# Substitutions in a nanobody designed against a Pilibacter termitis nucleotidyltransferase domain

The starting design is a 118-residue nanobody (VHH) with no reliably defined position on its target, a polymerase beta nucleotidyltransferase domain-containing protein from Pilibacter termitis. The target sequence may represent a single domain of that protein. All structures and binding outcomes described here come from computational prediction, not from measurement.

Target: MVYTIEEIKEKVRPIAEKYEVPKIYIFGSYAKGQADSESDVDILYQKKGSKVIGFVKYEFQEELEKTLGLETDIITLESLNHEKNREHLPLFIGRVEHDKVLIYEK

Starting design: QVQLVESGGGLVQAGGSLRLSCAASGSTSIIKLMGWYRQAPGKQRDFLAVISDTGSIDYADSVKGRFTISRDNAKNTAYLQMNSLKVEDTAVYYCAAKVGYGSPILYWGQGTQVTVSS

Predicted structure:
């Protein structure tokens, strides 16, 4: 099964509201319209200002996976902006920044 | 069912370092999440750090850069390296664990006192 971006928005919104996440994007194959039935949903979110801290991070990811019925990869805006990551992973970060699609904003 | 035992607490001067350990027993599998909290007198328990069985880590902003969490999966043991300690870090430090990522049960150790003197 392959979701549309609008279907992902509908499923993610109540979770984003519950955890008070200010912004959520997707990236990767779903954002590029290249997803297939085996694709993970790649999620980029703003941690600052959210409840997604500590043990709650793992509850958040598990709830996303249960709701979508798919595995997720979650990363934070803060991690993309971290100096060491920008030094060591510039191509990955550049692709994420180019391809990301906003799916929720508070 | 799961038992957590902290060690490594004590008295240290400000600017010093301590390493806390938390050994888990009573589980035949690797514990998915292990972490640390602390509670100062008259305060609520505050989250400090958590590490997963795969090495994923999260820190509270208040300790980021000064505290480092690590674990040894073979020993079901988590560690908290605390550097640049301040008087404000004085508290009882508690180990916490979840057997599974979404488990409703959070296991707690009995705590170890850390006292930072000026």
């Amino acid at each position: 099964m392959v979701y549309t971006i609008e279907e992902i928005k509908e499923k993610v919104r109540p979770i984003a509201e519950k955890y008070e996440v200010p912004k959520i994007y997707i990236f990767g194959s779903y954002a590029k319209g290249q997803a297939d039935s085996e694709s993970d949903v790649d999620i980029l979110y703003q941690k600052k200002g959210s409840k997604v801290i500590g043990f709650v991070k793992y509850e958040f990811q598990e709830e996303l996976e249960k709701t979508l019925g798919l595995e997720t990869d979650i990363i934070t805006l803060e991690s993309l902006n971290h100096e060491k990551n920008r030094e060591h992973l510039p191509l990955f970060i550049g692709r994420v920044e180019h391809d990301k699609v906003l799916i929720y904003e508070k | 069912q799961v038992q957590l035992v902290e060690s490594g607490g004590g008295l240290v001067q400000a600017g010093g370092s301590l390493r806390l350990s938390c050994a888990a027993s009573g589980s035949t599998s690797i514990i998915k999440l292990m972490g640390w909290y602390r509670q100062a007198p008259g305060k609520q328990r505050d989250f400090l750090a958590v590490i997963s069985d795969t090495g994923s880590i999260d820190y509270a902003d208040s300790v980021k850069g000064r505290f480092t969490i690590s674990r040894d999966n073979a020993k079901n043991t988590a560690y908290l390296q605390m550097n640049s300690l301040k008087v404000e870090d004085t508290a009882v430090y508690y180990c916490a664990a979840k057997v599974g990522y979404g488990s409703p049960i959070l296991y707690w150790g009995q705590g170890t006192q850390v006292t930072v003197s000026s």

Residues are numbered sequentially along each chain, without an antibody numbering scheme. Each variant is made from, and compared with, the best design so far, called the parent. Substitutions are always in the binder.

## S56->N/D58->N

Both substitutions introduce an amide into CDR2, replacing a hydroxyl and a carboxylate. Neither original residue has assignable contacts, because the parent's placement is uncertain. The predicted effect is negative, and the parent is retained. The variant's placement is also uncertain, so contacts offer no explanation.

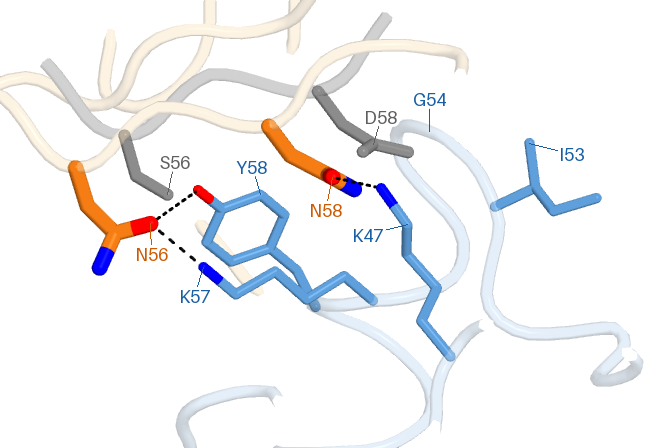
S56->N/D58->N near target K47, G54, K57 and Y58, with old side chains in gray, new ones in orange and target residues in blue. Here and below, any dashes link polar atoms that lie close in one sampled model; only those that persist from model to model count as bonds in the text.

## Y101->R

An aromatic CDR3 residue with no established partner becomes a long, positively charged one. This variant is expected to be a weaker binder and is set aside. The arginine does not settle the nanobody at a defined site.

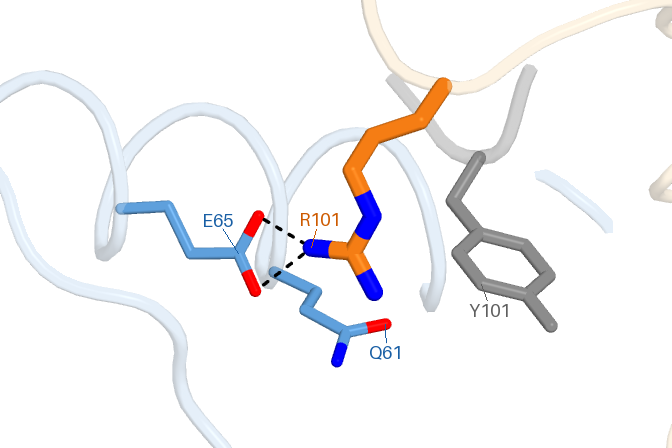
Y101->R near target Q61 and E65, with the old binder laid onto the new pose.

## D58->T

CDR2 residue D58, whose partners are undefined, exchanges its negative charge for a small, branched hydroxyl side chain. The modelled interaction gets weaker, so the aspartate stays. Removing this charge has now fared poorly in both variants, although neither provides a trustworthy interface to show why.

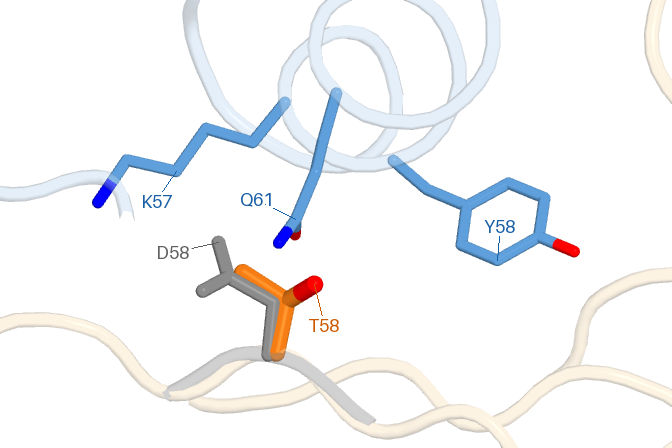
D58->T near target K57, Y58 and Q61, with the old binder laid onto the new pose.

## Y101->H

Histidine places a smaller, more polar ring at CDR3 position 101, where the tyrosine has no known contacts. The substitution is predicted to be damaging and is not kept. Docking remains ambiguous, leaving the cause open.

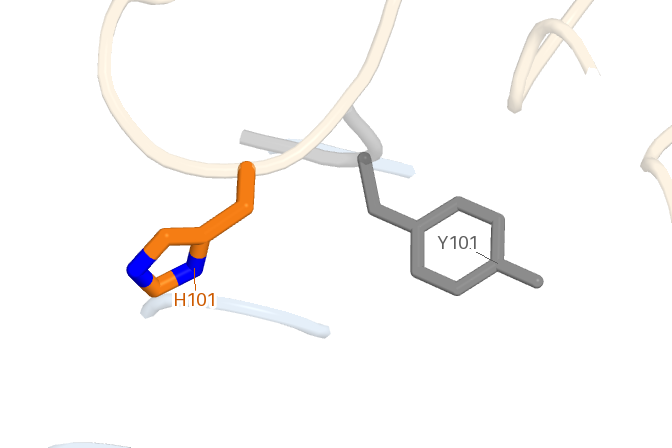
Y101->H with the old binder laid onto the new pose and no target residue close enough to draw.

## L33->W

In CDR1, a leucine without assigned contacts gives way to the much larger tryptophan. The predicted effect is negative, and L33 remains. The added hydrophobic surface does not produce a dependable binding arrangement.

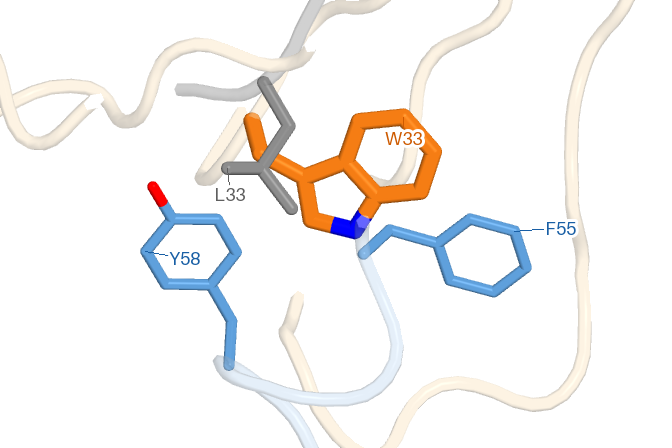
L33->W beside target F55 and Y58.

## G35->V

Valine adds a branched side chain at CDR1 position 35, where the parent has none and no contacts can be assigned. A weaker binder is expected, so glycine is retained. Crowding or backbone strain is possible, but the uncertain structure cannot establish either.

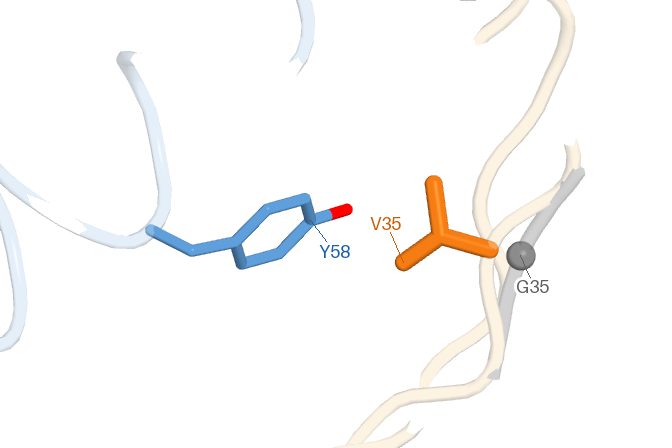
G35->V near target Y58, with the old binder laid onto the new pose.

## L33->N

CDR1 residue L33, still without identified partners, becomes a polar residue of similar size. The modelled interaction gets weaker and the variant is dropped. With no reliable complex, the preference for leucine remains unexplained.

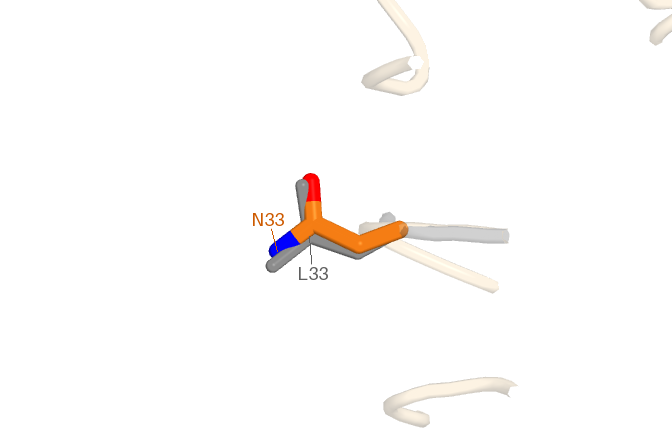
L33->N with the old binder laid onto the new pose and no target residue close enough to draw.

## L106->M

At CDR3 position 106, a leucine with no defined contacts is replaced by methionine, which is also hydrophobic but unbranched. The substitution is predicted to be advantageous, and this variant becomes the parent.

The nanobody now has a credible position on the target, with M106 resting against F55 in a target helix. A flexible thioether side chain can adapt to an aromatic ring, which may let it fit where leucine fits less well.

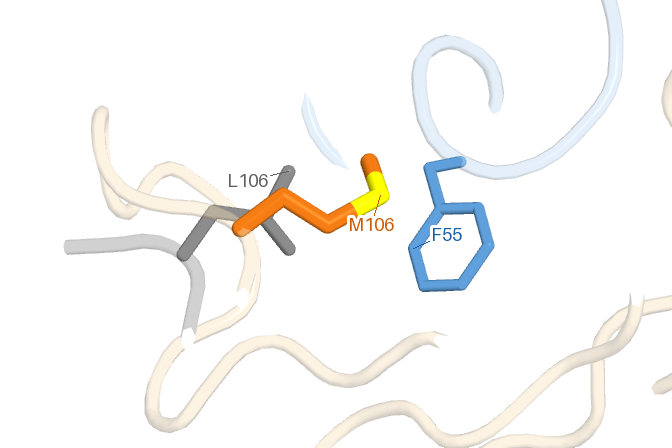
L106->M beside target F55.

## I57->Y/G102->S

In the parent, CDR2 residue I57 only grazes target K57 and Y58, while the backbone of CDR3 residue G102 hydrogen bonds to target E62. With tyrosine and serine at these positions, the modelled interaction gets stronger, and both are carried forward.

Binder Y57 hydrogen bonds through its backbone to target K57, and the S102 side chain hydrogen bonds to target E62. Elsewhere, binder S56 stops packing against target Y58, and binder A96 loses contact with target F55. A small hydroxyl suits a carboxylate partner, and the tyrosine may help position the CDR2 backbone, but their contributions cannot be separated.

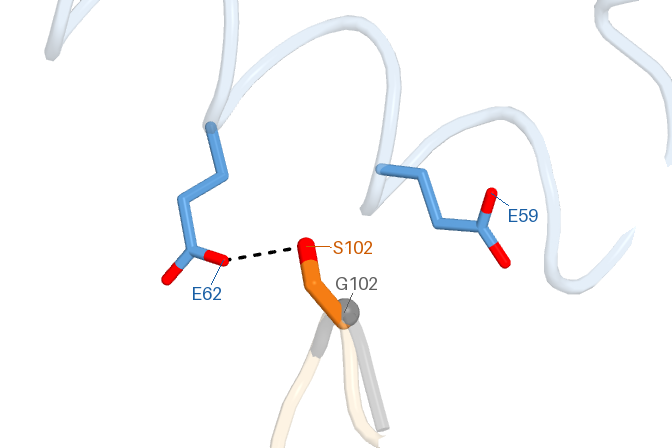
G102->S beside target E59 and E62.

## Y101->R/I105->T

Both positions lie in CDR3, where Y101 now packs against target Y58 and I105 makes no persistent target contact. The variant is expected to be a stronger binder and takes over as the parent.

R101 keeps the packing against target Y58 and extends it to E62. It also hydrogen bonds to target Q61 and forms salt bridges with E62 and E65, while T105 has no lasting contact. Charge complementarity with this acidic helix face is a plausible explanation, though a contribution from T105 cannot be excluded. Y101->R alone had a negative predicted effect in the starting design, so its value may depend on the surrounding substitutions.

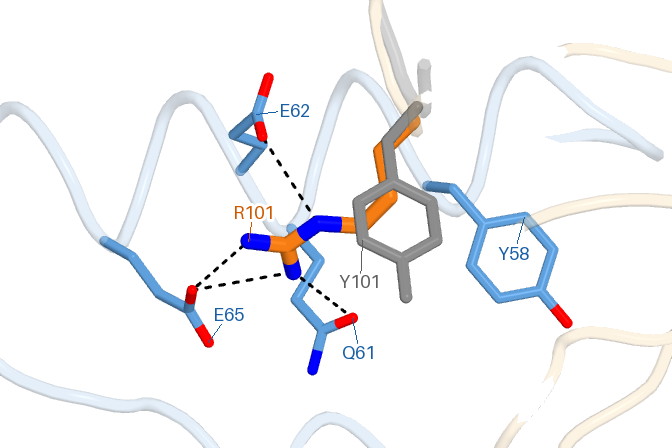
Y101->R with target Y58, Q61, E62 and E65.

## S52->I

CDR2 residue S52, which lies against target Y58, is replaced by the larger, nonpolar isoleucine. The predicted effect is strongly negative, and the serine is kept.

I52 still touches target Y58, but the backbone hydrogen bonds from binder S56 to target Y58 and from binder Y57 to target K57 disappear. So does the hydrogen bond between binder R101 and target Q61. The extra bulk probably shifts the binder enough to break polar contacts in both loops.

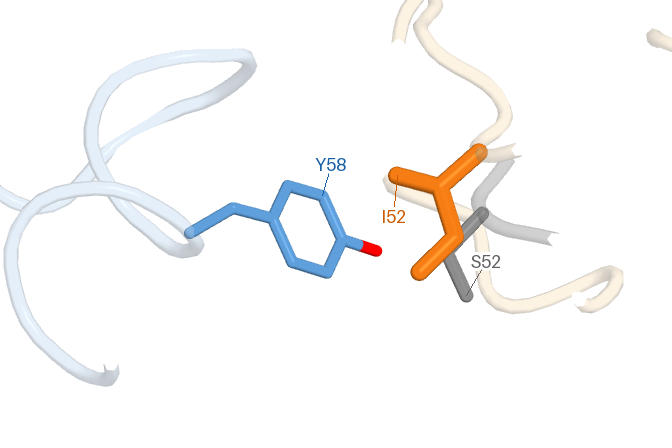
S52->I beside target Y58.

## S52->R/D58->N

These CDR2 substitutions affect S52, which packs against target Y58, and D58, which forms a salt bridge with target K47. Binder D58 also lies against target G54 and hydrogen bonds to its backbone. The modelled interaction gets much weaker, and neither change is adopted.

The complex no longer has a well-defined arrangement. Arginine may be too large for position 52, as isoleucine appears to be, and asparagine cannot form the salt bridge. Either or both could be responsible.

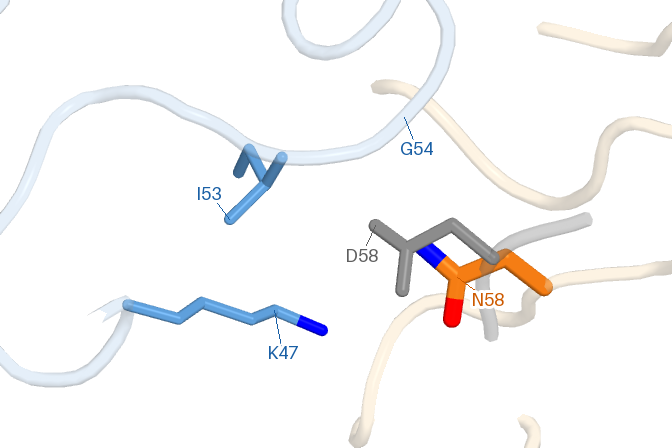
D58->N near target K47, I53 and G54.

## L33->V/S102->Q

This variant shortens CDR1 residue L33, which packs against target F55 and Y58, and lengthens CDR3 residue S102, which hydrogen bonds to target E62. The pair is predicted to be severely damaging, leaving the parent in place.

V33 retains both aromatic partners, while Q102 packs against target E62 and hydrogen bonds to the backbone of E59 instead. Binder S56 gains a hydrogen bond to target K57, but its side chain loses the one to target Y58, as does the backbone of binder Y57. Binder F47 also separates from target F55. These scattered changes suggest that the interface has shifted, without identifying which substitution moves it.

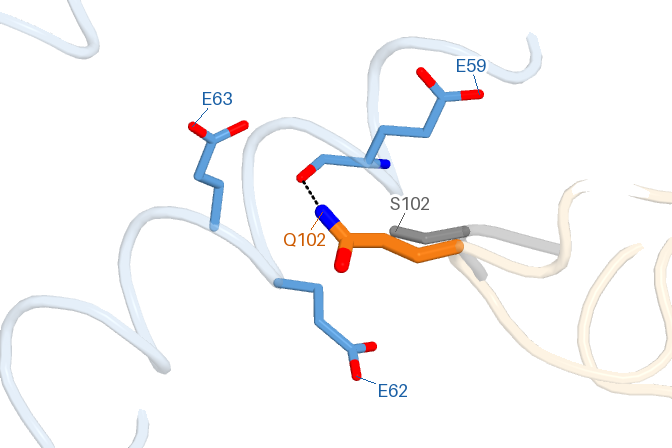
S102->Q beside target E59, E62 and E63.

## R101->S

Serine removes the length and charge of CDR3 residue R101, which packs against target Y58 and E62, hydrogen bonds to Q61 and pairs with the charges of E62 and E65. A weaker binder is expected, and the arginine is retained.

S101 still contacts target Y58 and E62, but the hydrogen bond and salt bridges are gone. This single substitution supports the inference that arginine's polar contacts contribute beyond simple packing.

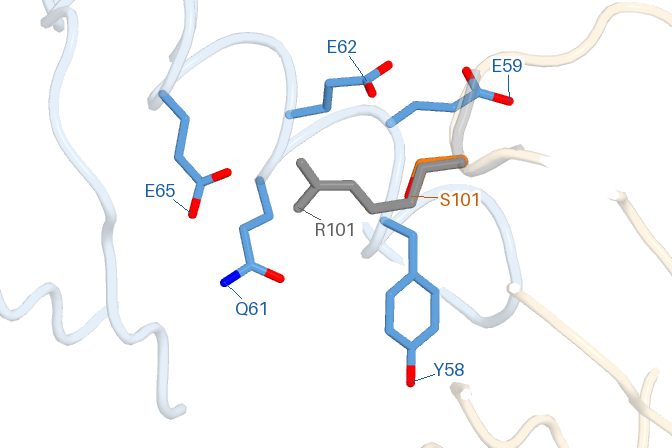
R101->S with target Y58, E59, Q61, E62 and E65.

## L33->Y

An aromatic ring replaces the CDR1 leucine that packs against target F55 and Y58. The predicted effect is markedly negative, so L33 stays.

The variant has no dependable placement on the target. The space beside these two rings may be too tight for tyrosine. The earlier tryptophan, asparagine and valine variants are consistent with a preference for leucine's size and nonpolar character, though they come from an undocked parent or include a second change.

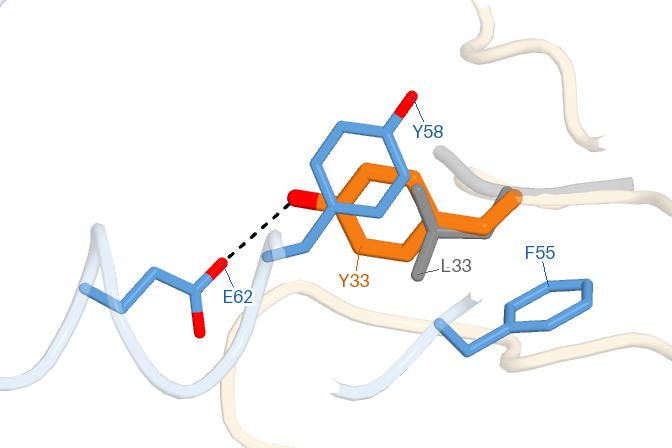
L33->Y near target F55, Y58 and E62.

## G35->I

CDR1 residue G35, in only marginal contact with target F55, acquires a bulky hydrophobic side chain. The modelled interaction gets far weaker, and the variant is discarded.

The binder's position becomes uncertain. Together with the earlier valine result, this suggests that position 35 has little room for a branched side chain, perhaps because glycine leaves space for target F55.

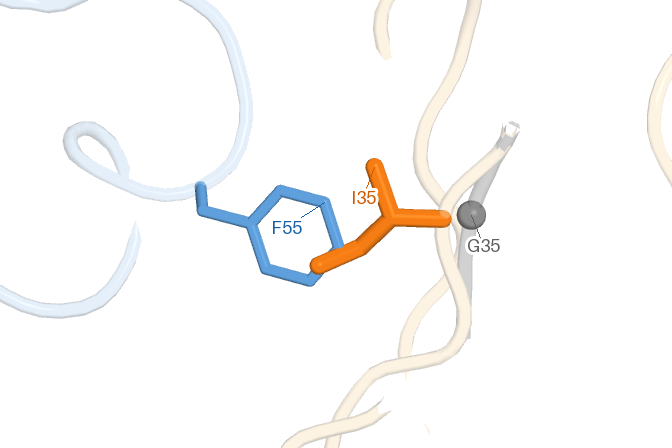
G35->I near target F55, with the variant laid onto the parent's pose.

## S102->D

Aspartate introduces a negative charge at the CDR3 position where serine hydrogen bonds to target E62. The substitution is predicted to be damaging and is not carried forward.

D102 packs against target E59 and E62 and gains a salt bridge with target K66. However, the hydrogen bond is lost and its carboxylate sits close to that of E62. That loss and the repulsion probably outweigh the new ion pair.

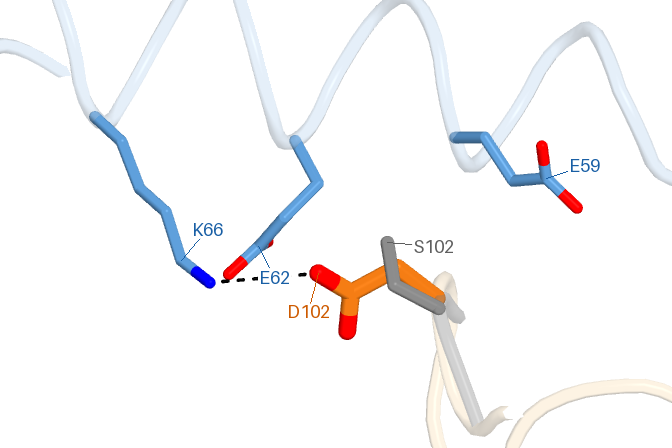
S102->D with target E59, E62 and K66.

## S56->K/D58->S

In CDR2, S56 hydrogen bonds to target Y58 through both its backbone and its side chain, while D58 engages target K47 and G54. With lysine and serine in their places, the variant is expected to be a much weaker binder, and the parent stands.

No reliable complex is obtained. The pair removes a hydroxyl partner for target Y58 and a countercharge for K47, while adding positive charge near target lysines. Any of these changes could contribute.

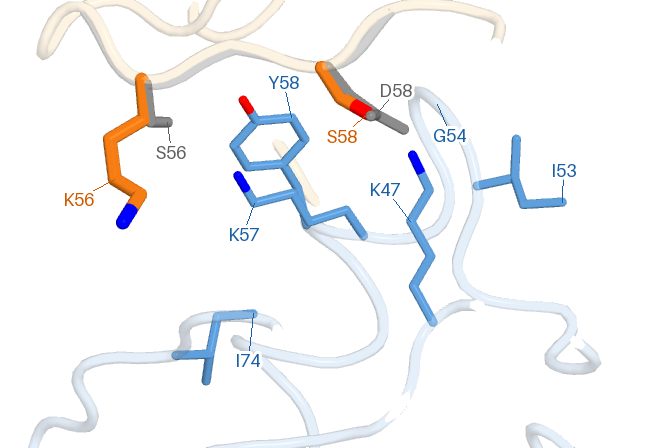
S56->K/D58->S near target K47, G54, K57 and Y58, with the variant laid onto the parent's pose.

## The best design and what the target favors

The best design carries I57->Y/Y101->R/G102->S/I105->T/L106->M. It is expected to be a much stronger binder than the starting design, although confidence in its interface is only moderate.

Best design: QVQLVESGGGLVQAGGSLRLSCAASGSTSIIKLMGWYRQAPGKQRDFLAVISDTGSYDYADSVKGRFTISRDNAKNTAYLQMNSLKVEDTAVYYCAAKVGRSSPTMYWGQGTQVTVSS

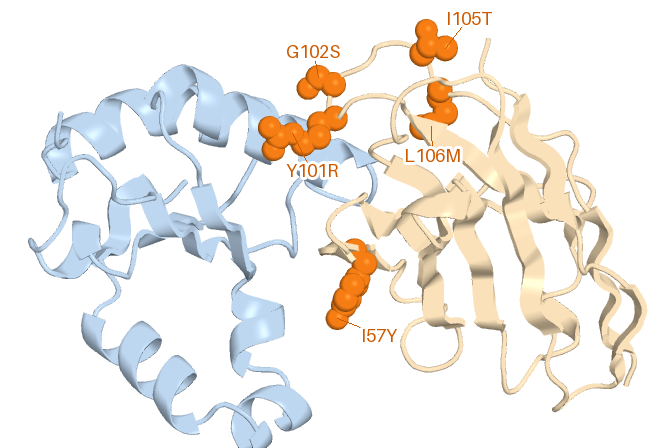
The whole final complex, with the target in pale blue, the binder in pale orange and side chains that differ from the start as orange spheres.

The predictions favor a close hydrophobic fit around target F55 and Y58. Binder L33, V50 and M106, the framework residues Y37 and F47, and K98 all pack against F55, while binder L33, V50, S52 and R101 meet Y58. Leucine at binder position 33 and methionine at 106 are the preferred residues among those tried. Positions 35 and 52 appear to need small residues, here glycine and serine.

Along the acidic part of the helix, the predictions favor positive charges and a small hydrogen bond donor. Binder K98 pairs with target E59, R101 reaches Q61, E62 and E65, and S102 hydrogen bonds to E62. On the loop side, binder D58 complements target K47 and the G54 backbone, and every variant lacking this aspartate fares worse. Nearby, binder S56 and the Y57 backbone hydrogen bond to target Y58, with that backbone also engaging K57. Framework residue K64 sits near the like charge of target K47, but no variant tests whether this matters.

The changes to avoid, according to these predictions, are added bulk at binder positions 33, 35 and 52, a negative charge at 102, and loss of the charges at 58 and 101.